The target was the damage-inducible protein DinB: MIDGACVRLLARYNRWQNQNIVGTAATLAEAERRRDRGAFFGSIHGTLSHLVWADGMWTSRLVPDAPRPPGGVAESATLYPDWDDLVARRAVLDERLVAFADAIDDGWLTGDLVWFSGAAGRELRQPRWRTILHVFNHQTHHRGQVHAMLTQAGARPGDTDLMLMPE

The starting binder was a nanobody, numbered sequentially along its chain: QVQLQESGGGLVQAGGSLRLSCAASGRTFRIQIMGWYRQAPGKERELVATIYRGGVAEYADSVRGRFTIARDNAKNTVYLQMNSLNPEDTAVYYCNALRKVGPGYEFRGYWGQGTQVTVSS

The predicted pose of the binder on its target:
Amino acid sequence: MIDGACVRLLARYNRWQNQNIVGTAATLAEAERRRDRGAFFGSIHGTLSHLVWADGMWTSRLVPDAPRPPGGVAESATLYPDWDDLVARRAVLDERLVAFADAIDDGWLTGDLVWFSGAAGRELRQPRWRTILHVFNHQTHHRGQVHAMLTQAGARPGDTDLMLMPE
Amino acid sequence: QVQLQESGGGLVQAGGSLRLSCAASGRTFRIQIMGWYRQAPGKERELVATIYRGGVAEYADSVRGRFTIARDNAKNTVYLQMNSLNPEDTAVYYCNALRKVGPGYEFRGYWGQGTQVTVSS
Repeated sequence: MIDGACVRLLARYNRWQNQNIVGTAATLAEAERRRDRGAFFGSIHGTLSHLVWADGMWTSRLVPDAPRPPGGVAESATLYPDWDDLVARRAVLDERLVAFADAIDDGWLTGDLVWFSGAAGRELRQPRWRTILHVFNHQTHHRGQVHAMLTQAGARPGDTDLMLMPE
Repeated sequence: QVQLQESGGGLVQAGGSLRLSCAASGRTFRIQIMGWYRQAPGKERELVATIYRGGVAEYADSVRGRFTIARDNAKNTVYLQMNSLNPEDTAVYYCNALRKVGPGYEFRGYWGQGTQVTVSS
């Protein structure tokens, strides 16, 4: 089980790394962000669009009153076609996740989340701490894909080690 | 710097419709997100809907399928079409705007004064 302190740390690490990755991607020309580089979601932009969609979907399930994004996984890579809109949505989600992490307690984390999973085609039930762990693991997974594409494009992302995160 | 003025609230019978408007004035360039929040008596302010400059909209589950958000970027105005209203929709509705103020993650938020929506049973 991960506890509330762990969730607060991961939310802040997630925000820091999104600033790193998005900031690095912004130094590339628009065409380089959109170039299909063979990633699962094709491009830097497509992968970041999927991440924004996925985090929006998870926060709609976990955070009271959080909005639900339109579409599903199939549309996610193309849902946010404007770069400035994508960056704005990323920033809003990062702050929402930090605020959420600051508001929860360990007791709430052991309770169940019930949701309809498009991937499974049915309702799923899991402890909230597991679904939150998945959110941050999924973010790191796709940021790794973006990091690789950024270095292939000649960009140089910043530090990734958690212990180097500014206070 | 940015002023938001809501309009279109009022009293309506259950099952009825209202259309809210919010016009932004002042320093309105680079408004990336506009949206609607609501606050019922004794409750916290909650998100209703948001719409991005590019037109992508998101809705709270309680209003999805009944409410439609739209924006006119040329007029810096956002609209909320509210259909199939029920008494649980009774609240003060607040307009919100998020303006990009720098190249990175730098945004500034603005709120309207609110417009009352009352749905009678």

All structures and binding effects here are computed estimates, and experiments would be needed to confirm them.

With Y52->W in CDR2 and Y105->F and F107->W in CDR3, the binder's predicted association with the target deteriorated sharply. In the parent, the best design so far, Y52 lay against target D85 and R89, F107 covered target A88 and A91, and Y105 hydrogen-bonded to target D94. The mutant could not be placed reliably. Extra bulk or the missing hydroxyl may have been responsible.

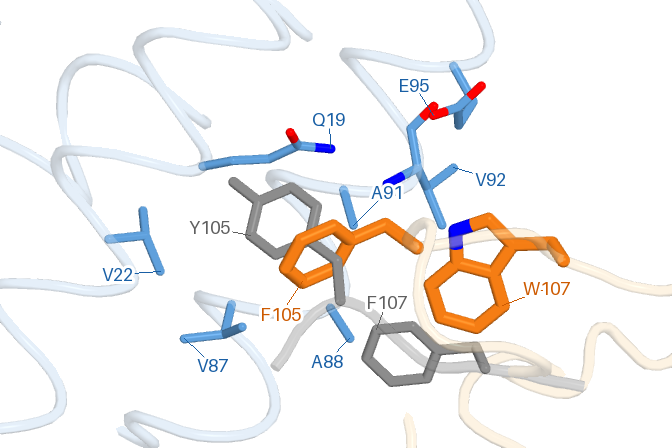
Y105->F and F107->W near target Q19, A88 and A91, with old side chains gray, new ones orange and target residues blue. In every panel, a dashed line is a polar contact in that particular model; the text follows the consensus of the predictions, so the two can differ.

Predicted binding after L98->W and Y105->S in CDR3 was weaker. L98 had only grazed target V92, whereas Y105 had rested against target N18, Q19, V22, R90, A91 and D94. No dependable pose emerged, but serine is probably too short to span that surface.

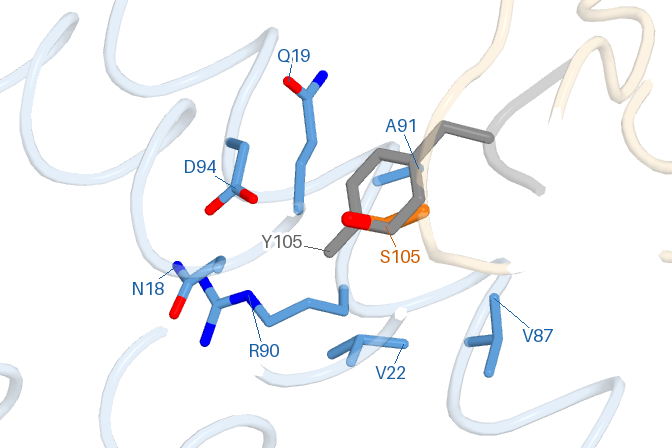
Y105->S near target N18, Q19, R90 and D94.

Modelled binding after G54->D, A57->L and Y105->H deteriorated greatly, and the pose was uncertain. In CDR2, the G54 backbone had hydrogen-bonded to target D85, and A57 had brushed target P70. An aspartate beside that acidic partner could be repelled, and histidine might not reach target D94 as tyrosine did.

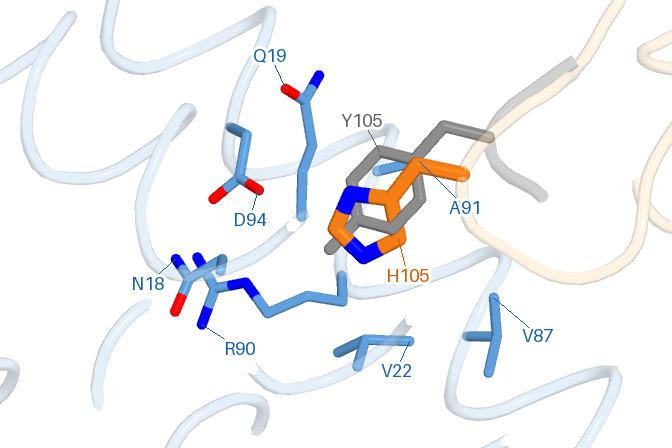
Y105->H near target Q19, A91 and D94.

The binder bearing R53->K in CDR2 and R108->E in CDR3 was predicted to underperform the parent. R53 had made only slight contact with target D85, and R108 had no lasting partner. The mutant lacked a trustworthy pose, and the old contacts did not explain the loss.

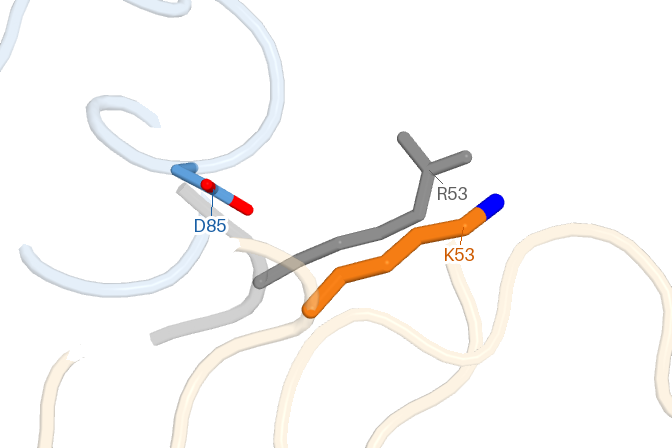
R53->K beside target D85.

With Y59->I in CDR2, the modelled association seemed to improve. The backbone hydrogen bond from Y59 to target R68 gave way to light contact with target P67 and R68. Elsewhere, binder Q32 gained a hydrogen bond to target D85, and binder S62 bonded to target D65, suggesting an indirect benefit from a small shift in seating. This mutant became the parent.

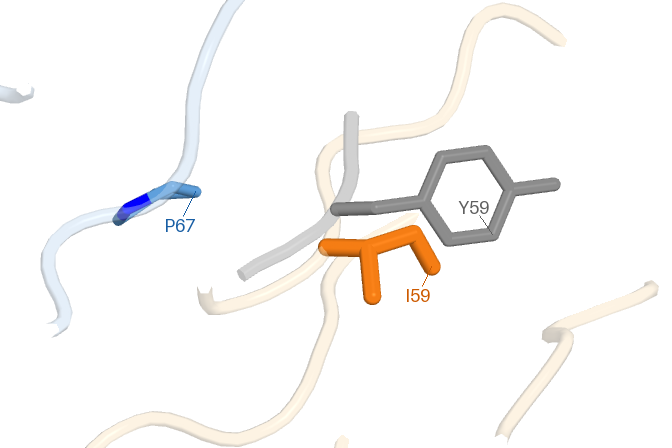
Y59->I beside target P67.

Predicted binding after I33->M in CDR1 and the reversion I59->Y was stronger, and both were kept. I33 had packed against target A88, while M33 just reached target V92, and Y59 brushed target P67. The binder's D61 backbone gained a hydrogen bond to target D65, although binder R53 lost a salt bridge to target D82. Only M33 now differed from the start, so methionine was favored in this setting, despite its sparse contact.

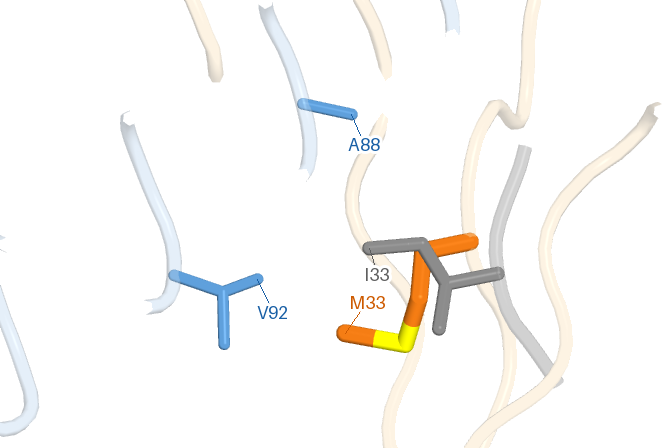
I33->M near target A88 and V92.

Computed binding after G54->N and Y105->Q deteriorated severely, leaving no reliable pose. Glycine permits backbone shapes that other residues adopt less readily, which may have supported its hydrogen bond to target D85. Glutamine can form hydrogen bonds but lacks the flat ring that Y105 laid against the target helices.

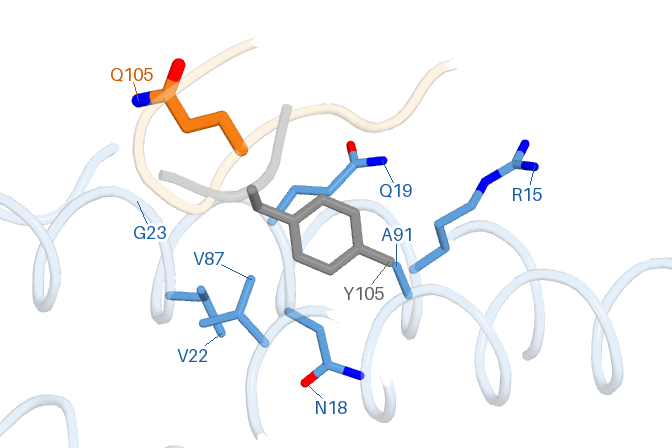
Y105->Q near target N18, Q19, V22 and A91.

The binder bearing Y52->S, G104->I and Y105->N underperformed the parent in the prediction. S52 gained a hydrogen bond to target D85 but gave up the tyrosine's packing on target A88 and R89. In CDR3, I104 added little, and N105 only skimmed the surface, without the bond to target D94. Binder M33 packed more fully, apparently too little to offset these losses and the lost backbone bonds to target D65.

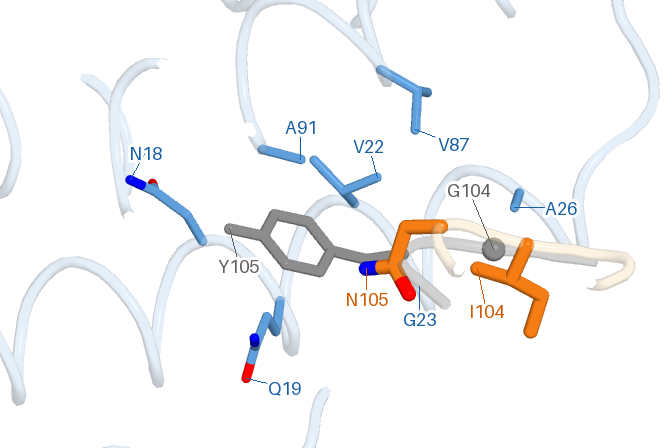
Y105->N and G104->I near target Q19, V22, A26 and V87.

With R53->K and G104->N, the predicted association deteriorated markedly. K53 stayed at the edge of target D85, and N104 pressed on target A26, which glycine had only brushed. Meanwhile, binder Q32 lost its hold on target D84 and D85, and binder Y52 left target D85. A side chain at 104 may have nudged the binder off this helix.

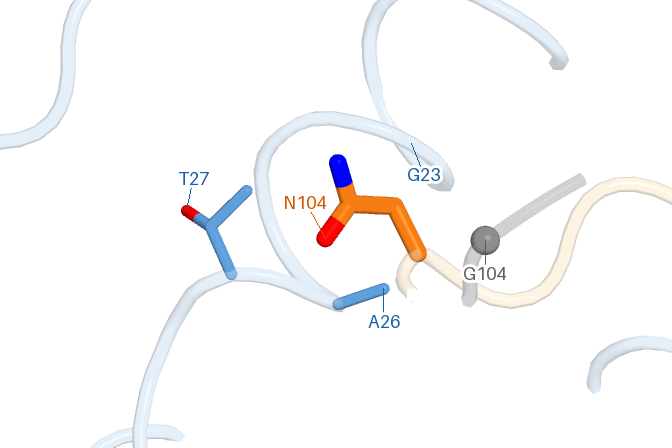
G104->N near target G23, A26 and T27.

Predicted binding after Q32->R in CDR1 was weaker. Arginine replaced a hydrogen bond to target D85 with salt bridges to target D82 and D85, while still packing on target D84 and A88. However, binder D61 and S62 lost their hydrogen bonds to target D65. A good local charge match seemed to carry a cost elsewhere in the interface.

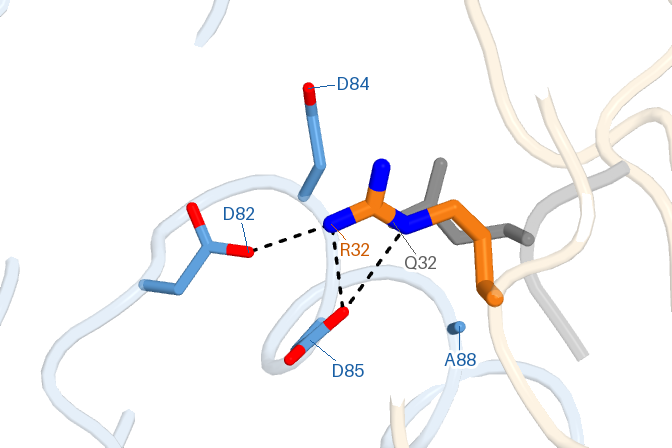
Q32->R among target D82, D84, D85 and A88.

Modelled binding after Y52->V and E58->Y in CDR2 deteriorated. V52 kept contact with target D85 and R89 but left target A88. Y58 spread over the target's P67, P69 and P70 and hydrogen-bonded to target Y80, but it could not reproduce the salt bridge from E58 to target R89. Losing that charge pair, along with the bonds to target D65, may have outweighed the added packing.

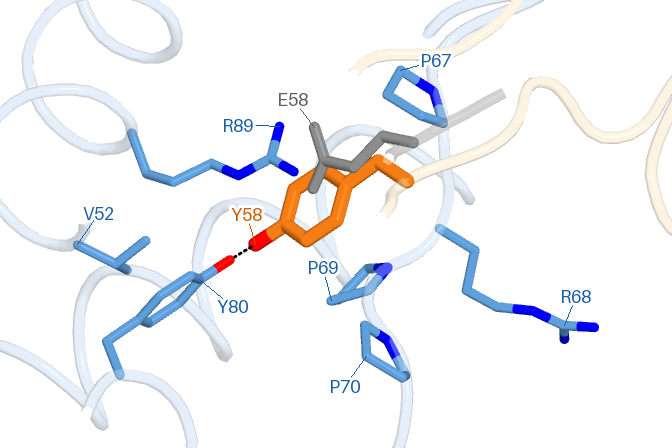
E58->Y near target P67, P69, P70, Y80 and R89.

The binder bearing K100->S in CDR3 was predicted to underperform the parent. Lysine had formed a salt bridge with target D84, whereas serine found no stable partner. Binder Q32 also lost its contacts with target D84, D85 and A88, so the long, positive side chain probably helped seat its neighbor too.

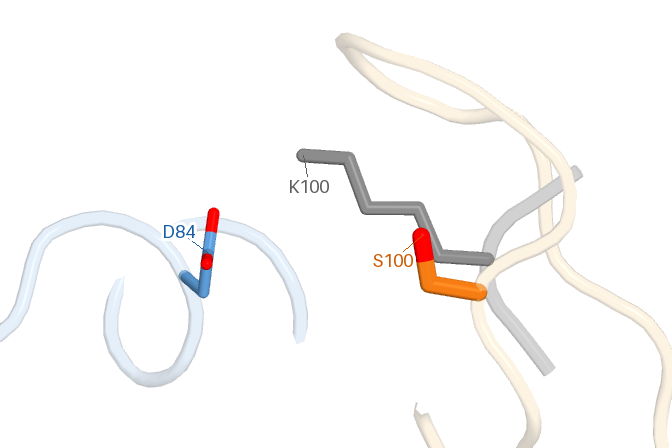
K100->S beside target D84.

With Q32->R and Y52->T, the computed association seemed to improve, giving a new parent. R32 again paired with target D82 and D85. T52 packed only on target D85, while binder T50 gained a hydrogen bond to target R89 and binder M33 settled against target R89 and V92. Since Q32->R alone had lost to the same parent, threonine made the difference in this pairing, perhaps by letting its neighbors approach the helix.

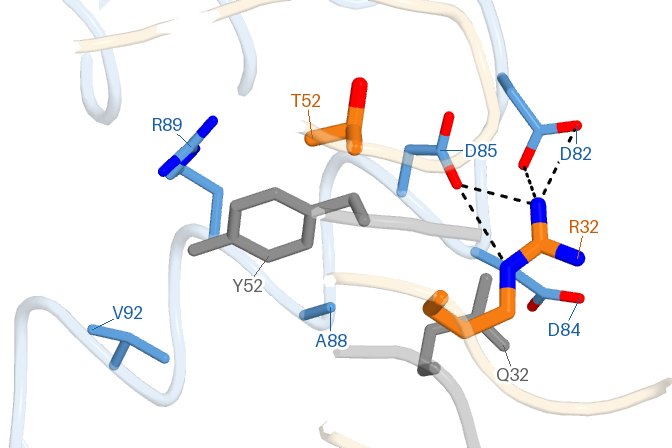
Q32->R and Y52->T near target D82, D85, A88 and R89.

Predicted binding after E58->D, Y59->L and K100->R was much weaker. D58 retained the salt bridge to target R89 but lost the glutamate's packing there and its hydrogen bond to target Y80. L59 preserved the backbone bond to target R68, and R100 still paired with target D84, though without the lysine's packing. Side-chain length and shape may therefore have mattered beyond charge.

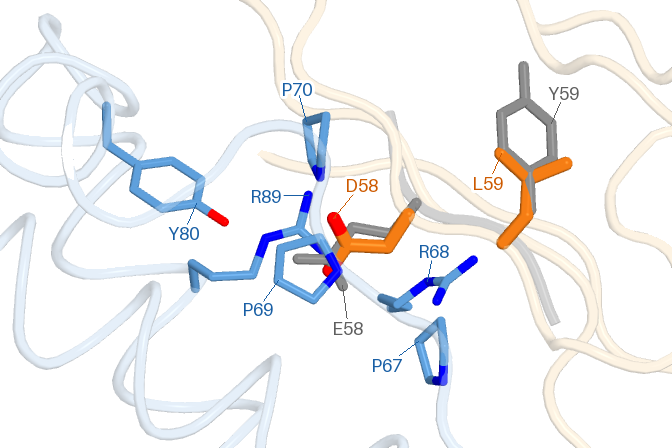
E58->D and Y59->L near target P67, R68, Y80 and R89.

Modelled binding after K100->N, Y105->H and F107->I deteriorated drastically, and no pose could be trusted. The changes removed the positive charge facing target D84, the tyrosine bonded to target D94, and the ring covering target V87, A88 and A91. Any of these could have loosened CDR3.

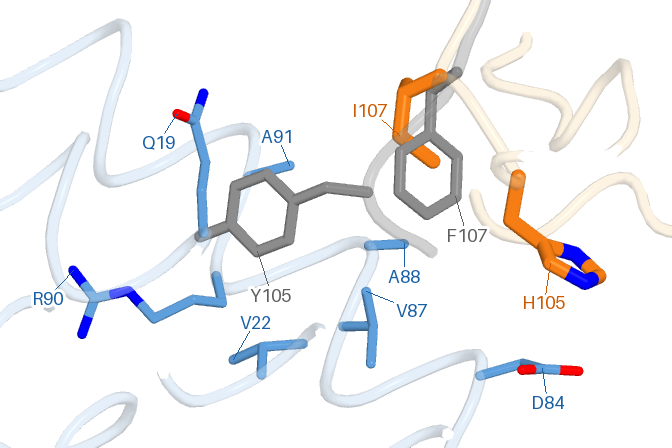
Y105->H and F107->I, overlaid on the parent's pose, near target Q19, V87, A88 and A91.

The binder bearing I51->L, R53->S and V56->I in CDR2 underperformed the parent in the prediction. L51 lost a faint contact with target R89, and S53 gained a hydrogen bond to target D85. I56 kept its backbone bond to target R89 and packing on target Y80, but lost valine's contacts with target P70 and L79. Binder R32 also traded target D82 and D85 for D84, so poorer packing and rearranged charges may both have contributed.

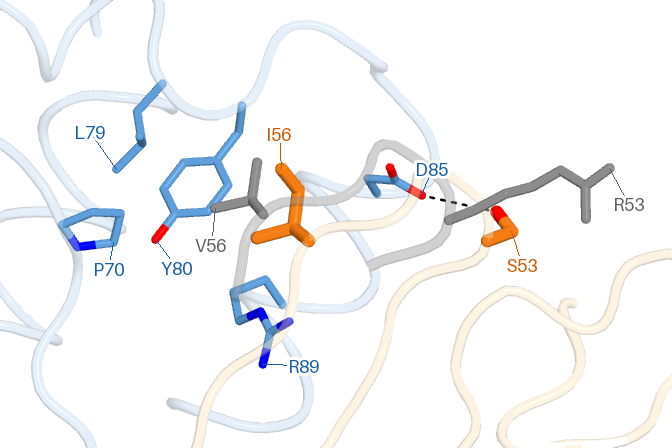
V56->I and R53->S near target P70, L79, Y80 and D85.

With M33->I and V101->I, the predicted association improved, and both changes were carried forward. I33 packed on target A88 and R89 but no longer reached target V92, and CDR3 position 101 had no consistent contact before or after. Binder R32 gained packing on target A88, binder T52 on target R89, and binder D61 formed a salt bridge with target R68. The preference at 33 may have depended on the new neighbors, although I101 could also have helped.

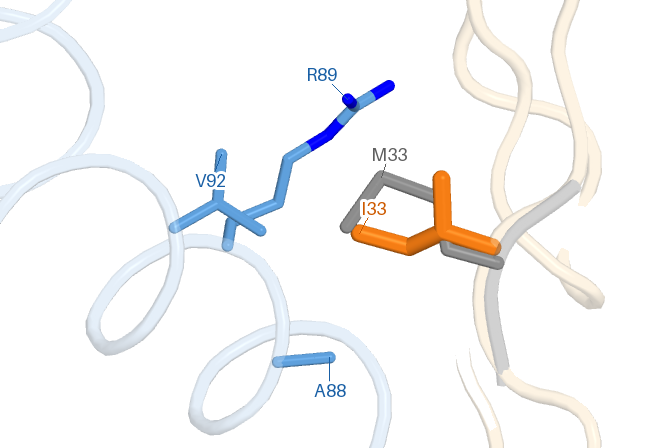
M33->I near target A88, R89 and V92.

Predicted binding after R53->K, E106->N and F107->Y was stronger, and all were kept. Y107 left target V87 but still covered target A88 and A91, and its hydroxyl allowed a new hydrogen bond to the target's A88 backbone. K53 remained peripheral, and position 106 made no regular contact. The new bond was a plausible but unisolated contributor to a gain that came despite binder K100 losing its salt bridge and binder Y105 losing some packing.

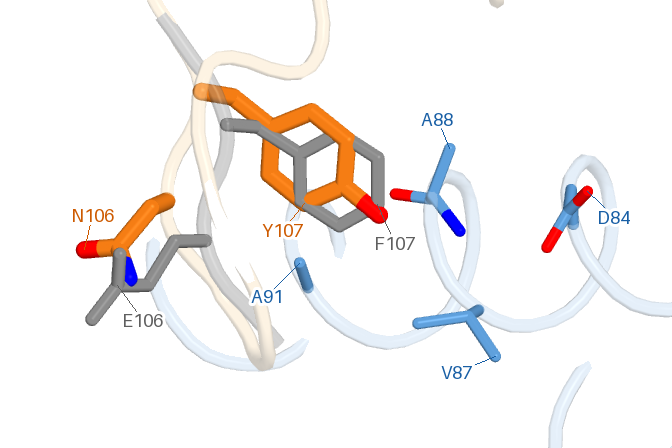
F107->Y and E106->N near target V87, A88 and A91.

This mutant was the best overall, with a confidently modelled interface and far better predicted binding than the start. It carried Q32->R, Y52->T, R53->K, V101->I, E106->N and F107->Y: QVQLQESGGGLVQAGGSLRLSCAASGRTFRIRIMGWYRQAPGKERELVATITKGGVAEYADSVRGRFTIARDNAKNTVYLQMNSLNPEDTAVYYCNALRKIGPGYNYRGYWGQGTQVTVSS

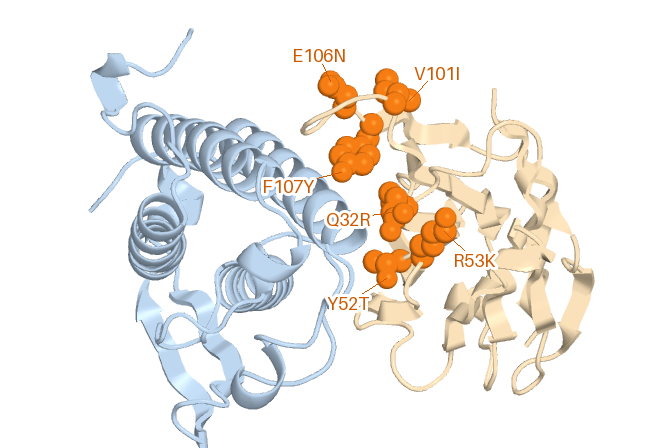
The final complex, with the target pale blue, the binder pale orange and the side chains that differ from the start as orange spheres.

Overall, the predictions favored a binder that gripped the target helix from D84 to D94 and the neighboring loops. In CDR3, that meant tyrosine at 105, reaching target D94, and an aromatic ring at 107, finally tyrosine, over target A88 and A91. Every mutant replacing Y105 fared worse, though each carried other changes. The target's acidic D82 and D85 suited binder R32 when it came with the small, polar T52. Binder position 33 suited a hydrophobic side chain, isoleucine or methionine depending on context.

In CDR2, the favored designs kept G54 against target D85, the compact V56 against target L79 and Y80, and E58, long enough to bond with both target Y80 and R89. The binder's Y59 backbone and D61 side chain held target R68.

The predictions argued against shortening binder K100 to serine, even though its salt bridge was absent in the end. With less certainty, because the changes came in groups, they also argued against replacing the binder's glycines at 54 and 104, putting tryptophan at 52 and 107, or shortening or neutralizing E58. New local contacts often failed to pay when established ones were lost elsewhere.